The target is small ribosomal subunit protein bS6 from Bacteroidota: MKRHYETVFILTPVLSQIKVEETVEKIQNFLKEKNAMVEYHESWGLKKLAYSINNKTTGYYELIQFQIDYTKASKNKNIISDLDLNFKRDEKVIRFLTVKLDKYALVYAKNRIQKIKSFKIDNYDR

The starting binder is a nanobody: DVQLVESGGGLVQAGGSLRLSCAASGFTFDDPPQYWGRQAPGKGREWVSDINPNNGDKYYASSVKGRFTISRDNAKNTLYLQMNNLKPEDTALYYCVKNRKLSDQLYEKVWGQGTQVTVSS

Predicted complex (target, then binder):
Amino acid sequence: MKRHYETVFILTPVLSQIKVEETVEKIQNFLKEKNAMVEYHESWGLKKLAYSINNKTTGYYELIQFQIDYTKASKNKNIISDLDLNFKRDEKVIRFLTVKLDKYALVYAKNRIQKIKSFKIDNYDR
Amino acid sequence: DVQLVESGGGLVQAGGSLRLSCAASGFTFDDPPQYWGRQAPGKGREWVSDINPNNGDKYYASSVKGRFTISRDNAKNTLYLQMNNLKPEDTALYYCVKNRKLSDQLYEKVWGQGTQVTVSS
């Protein structure tokens, strides 16, 4: 069974463009080493955040779409959890969202990016 | 809002030990803090150790493996780092990090202010 995923992640704005590119390449190479097929990558550039994170008001938005073939050997079983761990350990990644895509996926991709960009924690408005 | 407060740093001679704590407070739907990082003077931030929140597995950077032990107390929302056989190159600001779950599948990092560890030769 083949499943399609999308990950959107925000990188700290203090990075040079070279460091942004290196981080994206690291994630793409991780996916390729796990035999996931990277289908699409888009850089959205430096964007405003809905609120400050670590005293920054902007971040670099990156989108990667990829496919995992779960009919292959067990090496594919943990790819999503391993990807999440890579994001969680990476100091440069300030926010991320990984979702399984369905047949409506491209129509809703912008909605997921708006969600990650504009999400407010209930406590901030008090 | 989520707050992370580190403690237990200080000045210690090489070969000594310190135990760091990171207490998390605020909204209660998240797991305890997940990892320790450090930043040596004039250097970038470095991941040191974490606990997988789902299965409790512990991981260490090669530079600290065998000397440092991570643990946590879920009831107290507290993460610990036992640092043994400290070396001058371990001198750094140590901080804990939480990958806060904002909604389903959406995560955001929260950093503590850090606690200074200084290892003299």

Every structure and outcome here is computed, with no laboratory measurement behind it. Numbering runs sequentially along each chain, not by an antibody scheme.

The target site comprises a helix carrying Lys88 and Arg89, a loop carrying Glu91, and a strand from Ile94 to Thr98, with Tyr51 and Ile53 nearby. The binder's CDR3 lies along the strand, its CDR2 faces the helix, and CDR1 and framework residues surround target Glu91. Each candidate is made from, and compared with, the best design so far, called the reference.

## Candidate 1: Glu108Arg

As a result of Glu108Arg, predicted affinity decreases sharply. The CDR3 glutamate forms a salt bridge with target Arg95, hydrogen-bonds to target Tyr51 and rests against target Ile53. The variant cannot be placed reliably on the target, plausibly because two positive charges replace an attractive pair.

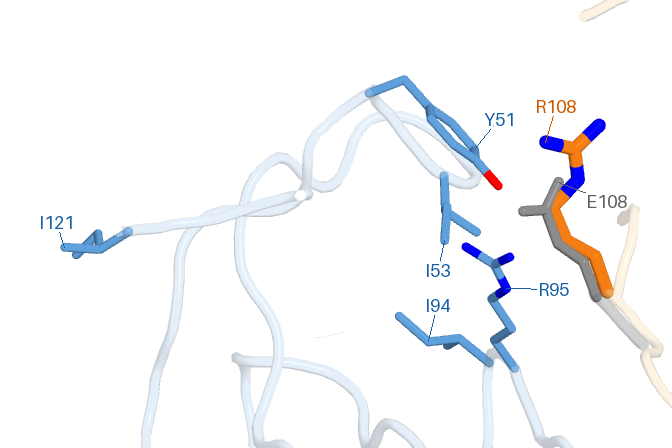
Glu108Arg, with the old side chain gray, the new one orange, and target residues including Tyr51, Ile53 and Arg95 blue. These views use one predicted model apiece and draw its polar contacts as dashes; the text follows the consensus of the predictions, so the two can differ.

## Candidate 2: Asp31Ser/Lys58Thr

The Asp31Ser/Lys58Thr variant is predicted to bind more avidly than the reference, and replaces it. Neither position, in CDR1 and CDR2 respectively, touches the target steadily before or after. Binder Lys109 and Trp111 settle against target Glu91 while binder Tyr35 loses its hydrogen bond there, but these shifts do not clearly explain the gain.

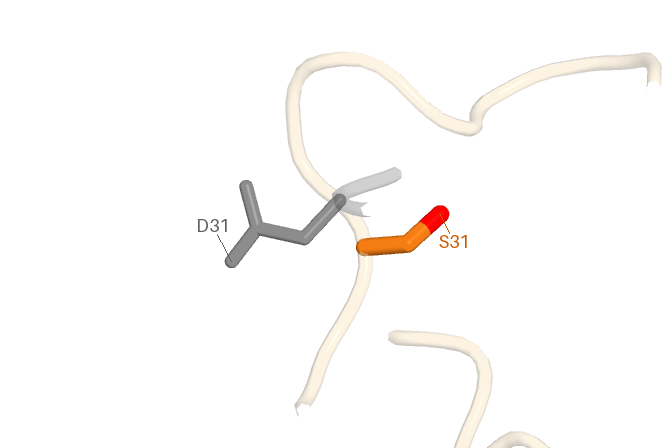
Asp31Ser, with no target residue close enough to draw.

## Candidate 3: Tyr107Glu

After Tyr107Glu, the binder is expected to show a large loss in affinity. In the reference, this CDR3 tyrosine lies against target Lys88 and Phe96 and pairs with the backbone of the latter. No dependable binding arrangement emerges with glutamate, suggesting that a negative charge near the lysine cannot replace the ring's broad surface.

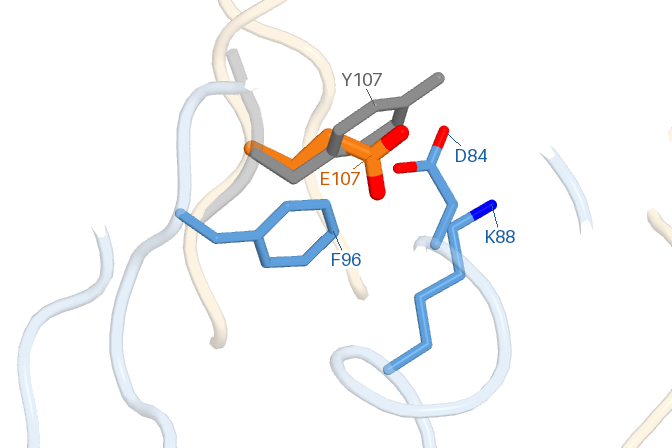
Tyr107Glu beside target Asp84, Lys88 and Phe96.

## Candidate 4: Glu108Asp/Lys109Ile

With Glu108Asp/Lys109Ile, modelled affinity is greatly diminished, and the binder's placement becomes uncertain. Lys109 in CDR3 donates hydrogen bonds to the backbone of target Phe87, Lys88, Asp90 and Val93, around the end of the helix. An isoleucine side chain cannot do this, and the shorter Asp108 may struggle to reach target Arg95. Either change could be responsible.

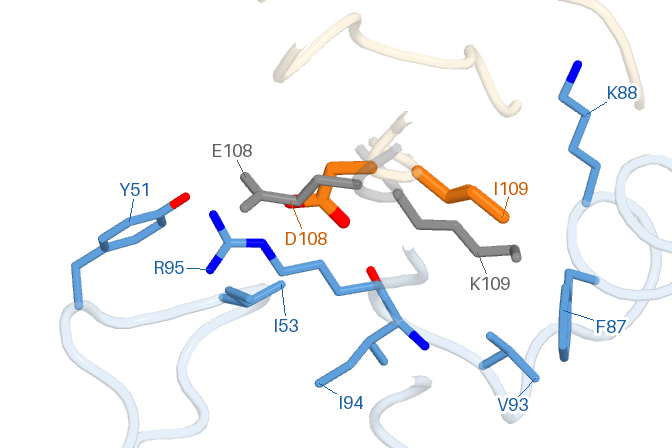
Glu108Asp/Lys109Ile laid onto the reference pose, near target Phe87, Lys88, Val93 and Arg95.

## Candidate 5: Tyr107Ser/Glu108Asp

As a result of Tyr107Ser/Glu108Asp, computed affinity falls steeply, and no convincing complex emerges. Serine removes the ring that covers target Lys88 and Phe96, while aspartate keeps the charge facing target Arg95 but shortens its reach. Lost packing and a strained salt bridge may both contribute.

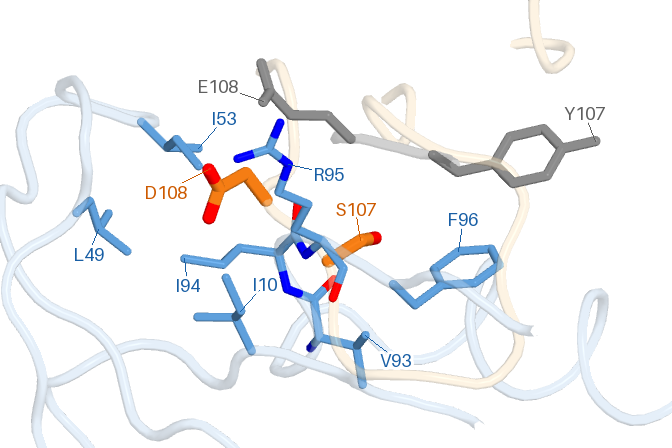
Tyr107Ser/Glu108Asp laid onto the reference pose, near target Ile53, Arg95 and Phe96.

## Candidate 6: Asp50Ser/Asn99Ser

The Asp50Ser/Asn99Ser variant is predicted to bind far less avidly than the reference. Both original residues hold the helix: Asp50 in CDR2 forms a salt bridge with target Arg89, and Asn99 in CDR3 hydrogen-bonds to the backbone of target Lys88. Short, neutral serines probably sustain neither link, though the variant's geometry is too uncertain to tell.

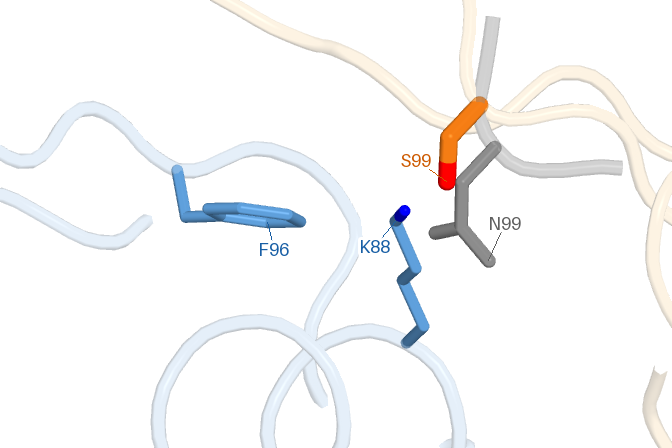
Asn99Ser beside target Lys88 and Phe96.

## Candidate 7: Tyr59Arg/Gln105Gly

After Tyr59Arg/Gln105Gly, the binder shows a predicted gain in affinity and becomes the reference. In CDR3, Gln105 leans on target Thr98 and Val99, whereas glycine makes a backbone hydrogen bond with Thr98, extending the pairing along the strand. In CDR2, Arg59 still touches target Arg89 but brings a like charge close, and binder Asn52 and Pro53 now meet target Leu85. The backbone bond is a plausible benefit, although this pair does not separate the two changes.

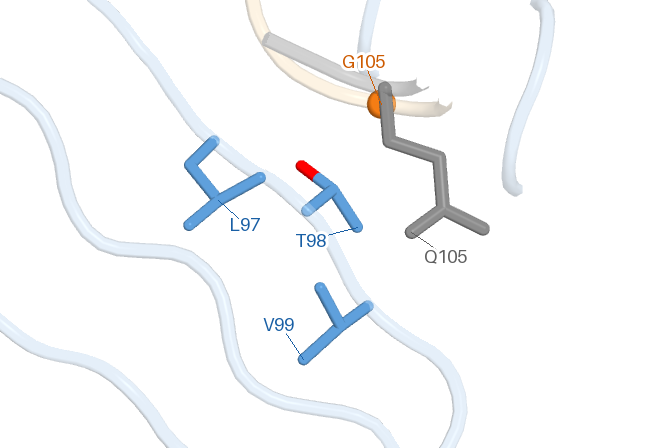
Gln105Gly beside target Leu97, Thr98 and Val99.

## Candidate 8: Pro53Trp/Asn99His

With Pro53Trp/Asn99His, expected affinity is severely diminished. Binder Pro53 touches target Leu85, and binder Asn99 bonds to the backbone of target Lys88. Both replacements are bulkier and may crowd the helix, but there is no trustworthy model of the complex to confirm this.

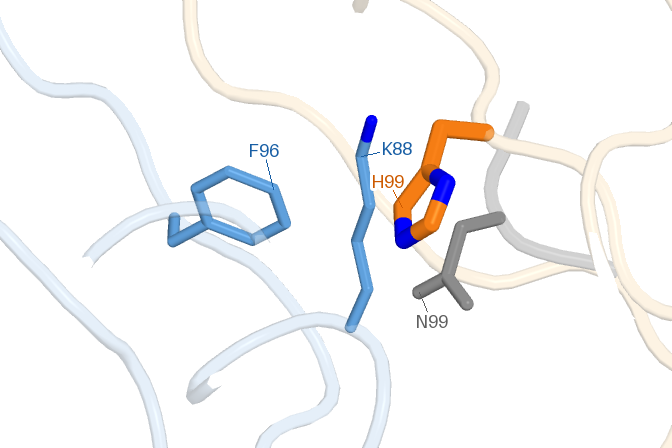
Asn99His beside target Lys88 and Phe96.

## Candidate 9: Gly105Leu

As a result of Gly105Leu, predicted affinity decreases. Leucine gains contact with target Val99 but gives up the backbone hydrogen bond to target Thr98, which the original glutamine also lacks. This single change suggests that glycine's small size or flexibility lets the backbones pair, and that the pairing is worth more than side-chain contact.

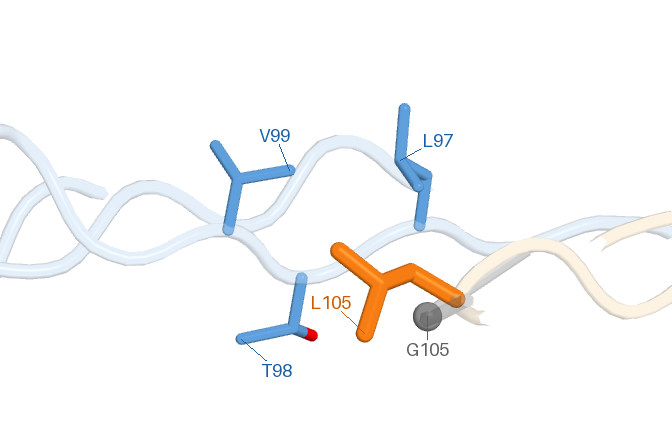
Gly105Leu beside target Leu97, Thr98 and Val99.

## Candidate 10: Ile51Asp/Lys109Tyr

The Ile51Asp/Lys109Tyr variant is expected to bind much less avidly, and finds no well-defined position on the target. Tyrosine probably cannot reproduce the lysine's hydrogen bonds around the end of the target helix. Ile51 in CDR2 only grazes target Arg89, but a charge there could also disturb the nanobody's own fold.

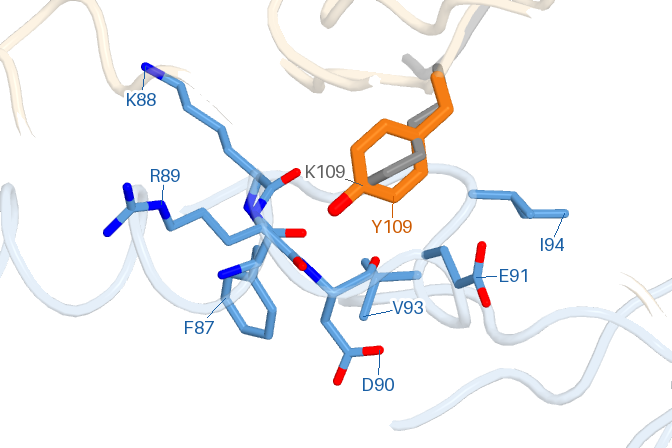
Lys109Tyr laid onto the reference pose, near target Phe87, Lys88, Asp90 and Val93.

## Candidate 11: Gln34Glu/Arg59Tyr/Lys101Gln

After Gln34Glu/Arg59Tyr/Lys101Gln, the binder shows a computed gain in affinity, and all three changes carry forward. Restoring Tyr59 keeps the contact with target Arg89 without the like charge. Positions 34 in CDR1 and 101 in CDR3 make no steady contact before or after, while binder Tyr35, Arg45 and Tyr95 regain interactions with target Glu91. Each change lowers the binder's net charge, which may suit this largely basic site, but none can be credited alone.

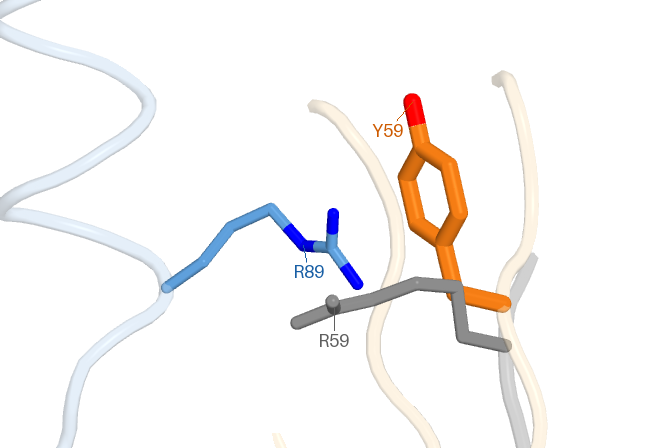
Arg59Tyr beside target Arg89.

## Candidate 12: Asn99Ile

With Asn99Ile, predicted affinity is greatly diminished versus the reference. Isoleucine still touches target Lys88 but loses the hydrogen bond to its backbone. The binder shifts, and its Tyr107 loses contact with that lysine. The asparagine's amide therefore seems to help set the whole binding orientation.

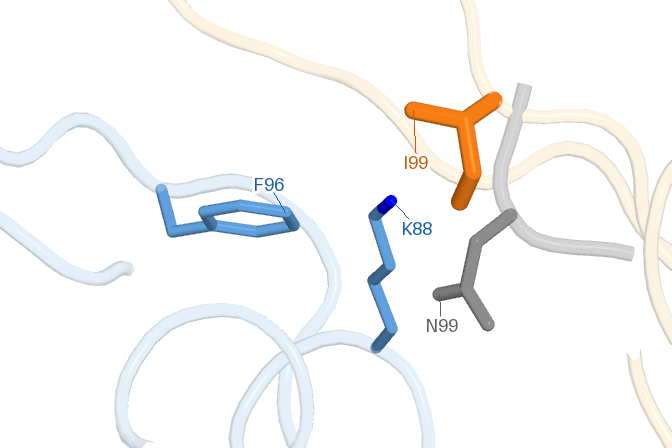
Asn99Ile beside target Lys88 and Phe96.

## Candidate 13: Asn99Phe/Tyr107Leu

As a result of Asn99Phe/Tyr107Leu, modelled affinity drops heavily. Phe99 contacts target Lys88 and Phe96 but lacks the asparagine's hydrogen bond. Leu107 keeps its packing and backbone bond with target Phe96 yet no longer reaches target Lys88. A ring at position 99 apparently does not make up for these losses.

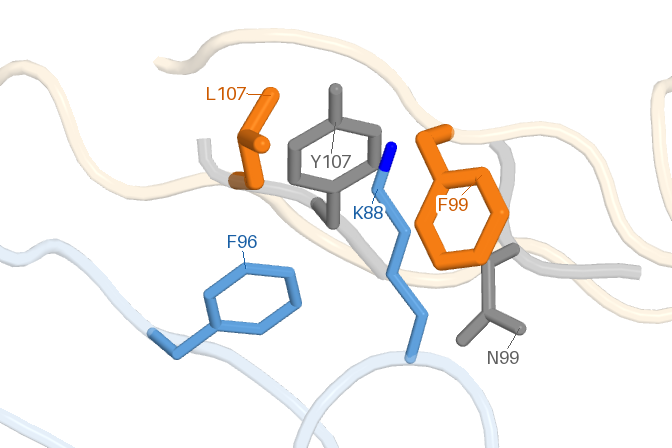
Asn99Phe/Tyr107Leu beside target Lys88 and Phe96.

## Candidate 14: Thr58Ile

The Thr58Ile variant is predicted to bind about as well as the reference, which stays unchanged. Neither side chain at this CDR2 position makes lasting contact with the target, which may be why the swap matters little.

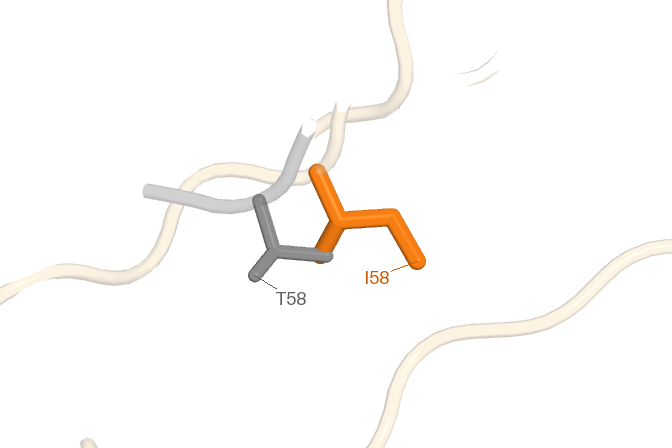
Thr58Ile, with no target residue close enough to draw.

## Candidate 15: Asp104Val

After Asp104Val, the binder is expected to gain affinity, and it becomes the reference. Both side chains merely brush target Leu97, but further along CDR3, Glu108 recovers its hydrogen bond and packing with target Tyr51. Valine favors an extended backbone, so it may help indirectly by steadying the segment that follows the target strand.

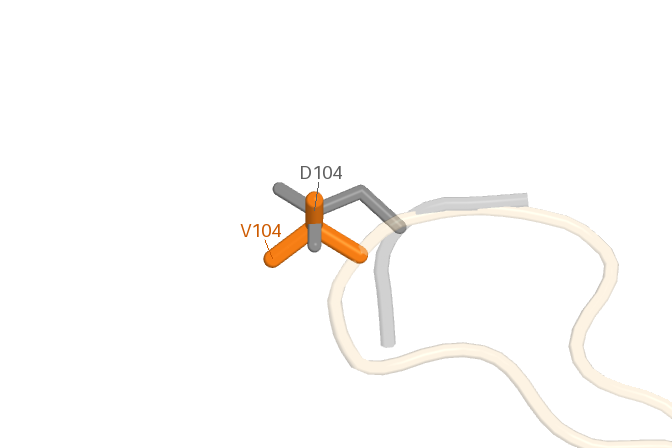
Asp104Val, with no target residue close enough to draw.

## Candidate 16: Leu106Arg/Tyr107Trp

With Leu106Arg/Tyr107Trp, computed affinity is sharply diminished. Leu106 in CDR3 nestles against target Arg95 and Leu97; arginine keeps the contact with Leu97 but puts a positive charge beside Arg95. Trp107 preserves the tyrosine's contacts, so repulsion is the more visible explanation, though the larger ring may also carry a cost.

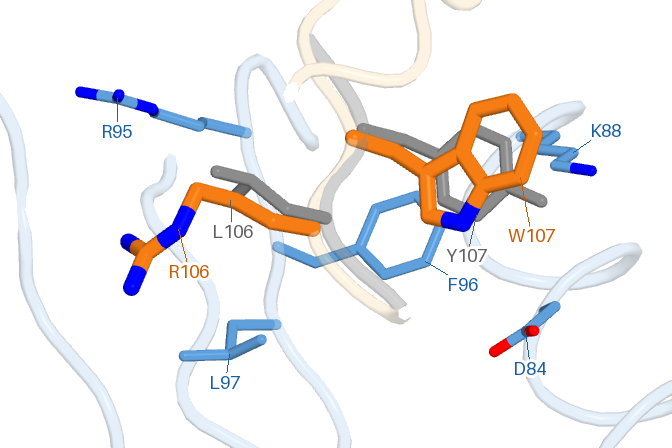
Leu106Arg/Tyr107Trp beside target Lys88, Arg95, Phe96 and Leu97.

## Candidate 17: Asp50Tyr/Leu106Ile/Tyr107Leu

As a result of Asp50Tyr/Leu106Ile/Tyr107Leu, predicted affinity decreases greatly. Tyr50 spreads over target Leu85, Lys88 and Arg89 but forfeits the salt bridge. Ile106 keeps the leucine's partners, while Leu107 again misses target Lys88 and binder Gly105 loses its bond to target Thr98. The added packing on the helix seems too little to compensate.

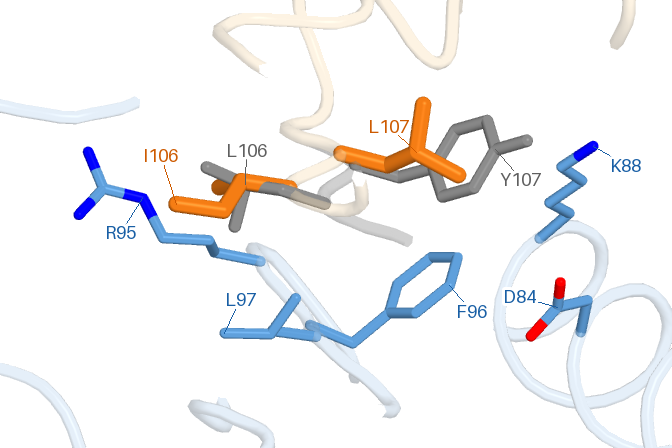
Leu106Ile/Tyr107Leu beside target Lys88, Arg95, Phe96 and Leu97.

## Candidate 18: Asp50Gly/Leu102Thr

The Asp50Gly/Leu102Thr variant is expected to bind far less avidly than the reference. Glycine removes the salt bridge to target Arg89, and Thr102 in CDR3 loses the leucine's faint contact with target Tyr51 and Arg95. Binder Glu108 also lets go of target Tyr51 and Ile53, so the damage may come from both sides of the site.

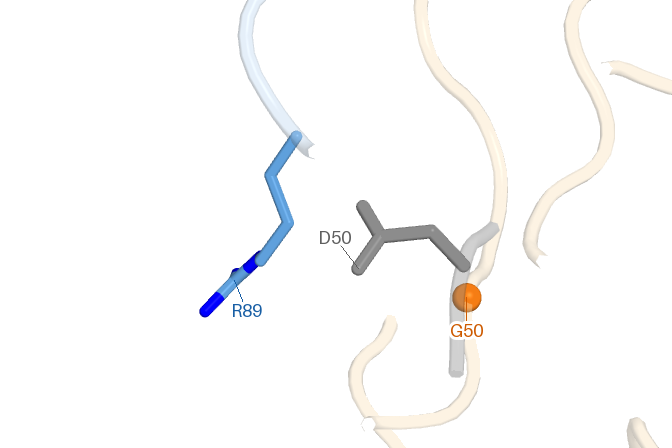
Asp50Gly beside target Arg89.

## What this target wants from a binder

The best design is candidate 15, with predicted affinity far above that of the start. It carries Asp31Ser/Gln34Glu/Lys58Thr/Lys101Gln/Asp104Val/Gln105Gly.

Its sequence is: DVQLVESGGGLVQAGGSLRLSCAASGFTFDSPPEYWGRQAPGKGREWVSDINPNNGDTYYASSVKGRFTISRDNAKNTLYLQMNNLKPEDTALYYCVKNRQLSVGLYEKVWGQGTQVTVSS

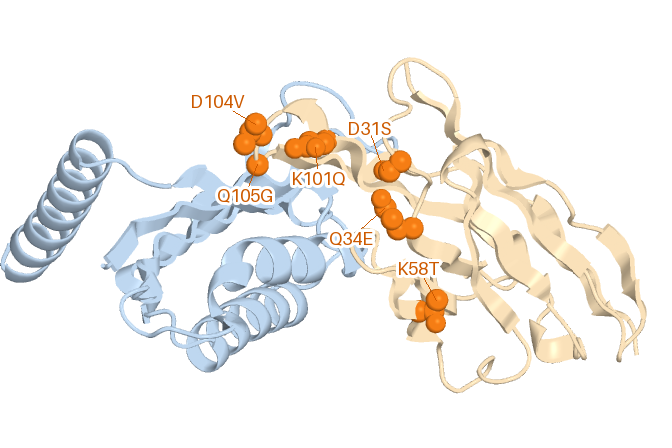
The final complex, with the target pale blue, the binder pale orange and side chains that differ from the start as orange spheres.

The predictions favor a CDR3 that pairs with the target strand. This calls for glycine at 105 opposite target Thr98, a nonpolar residue at 106 against target Arg95 and Leu97, and tyrosine at 107 spanning target Lys88 and Phe96. Glutamate at 108 matches target Arg95, and lysine at 109 bonds to the backbone where the target helix ends.

Along that helix, they favor binder Asn99 for the backbone of target Lys88, and acidic binder Asp50 for target Arg89. Binder Tyr35, Arg45, Tyr95 and Trp111 supply polar partners for target Glu91, though no candidate tests them.

The predictions argue against positive charges near target Arg95, bulk at binder position 105, and trading hydrogen bonds or salt bridges for nonpolar contact. Several of these preferences rest on combined changes, but the modelled gains all come from keeping the central contacts and adjusting the residues around them.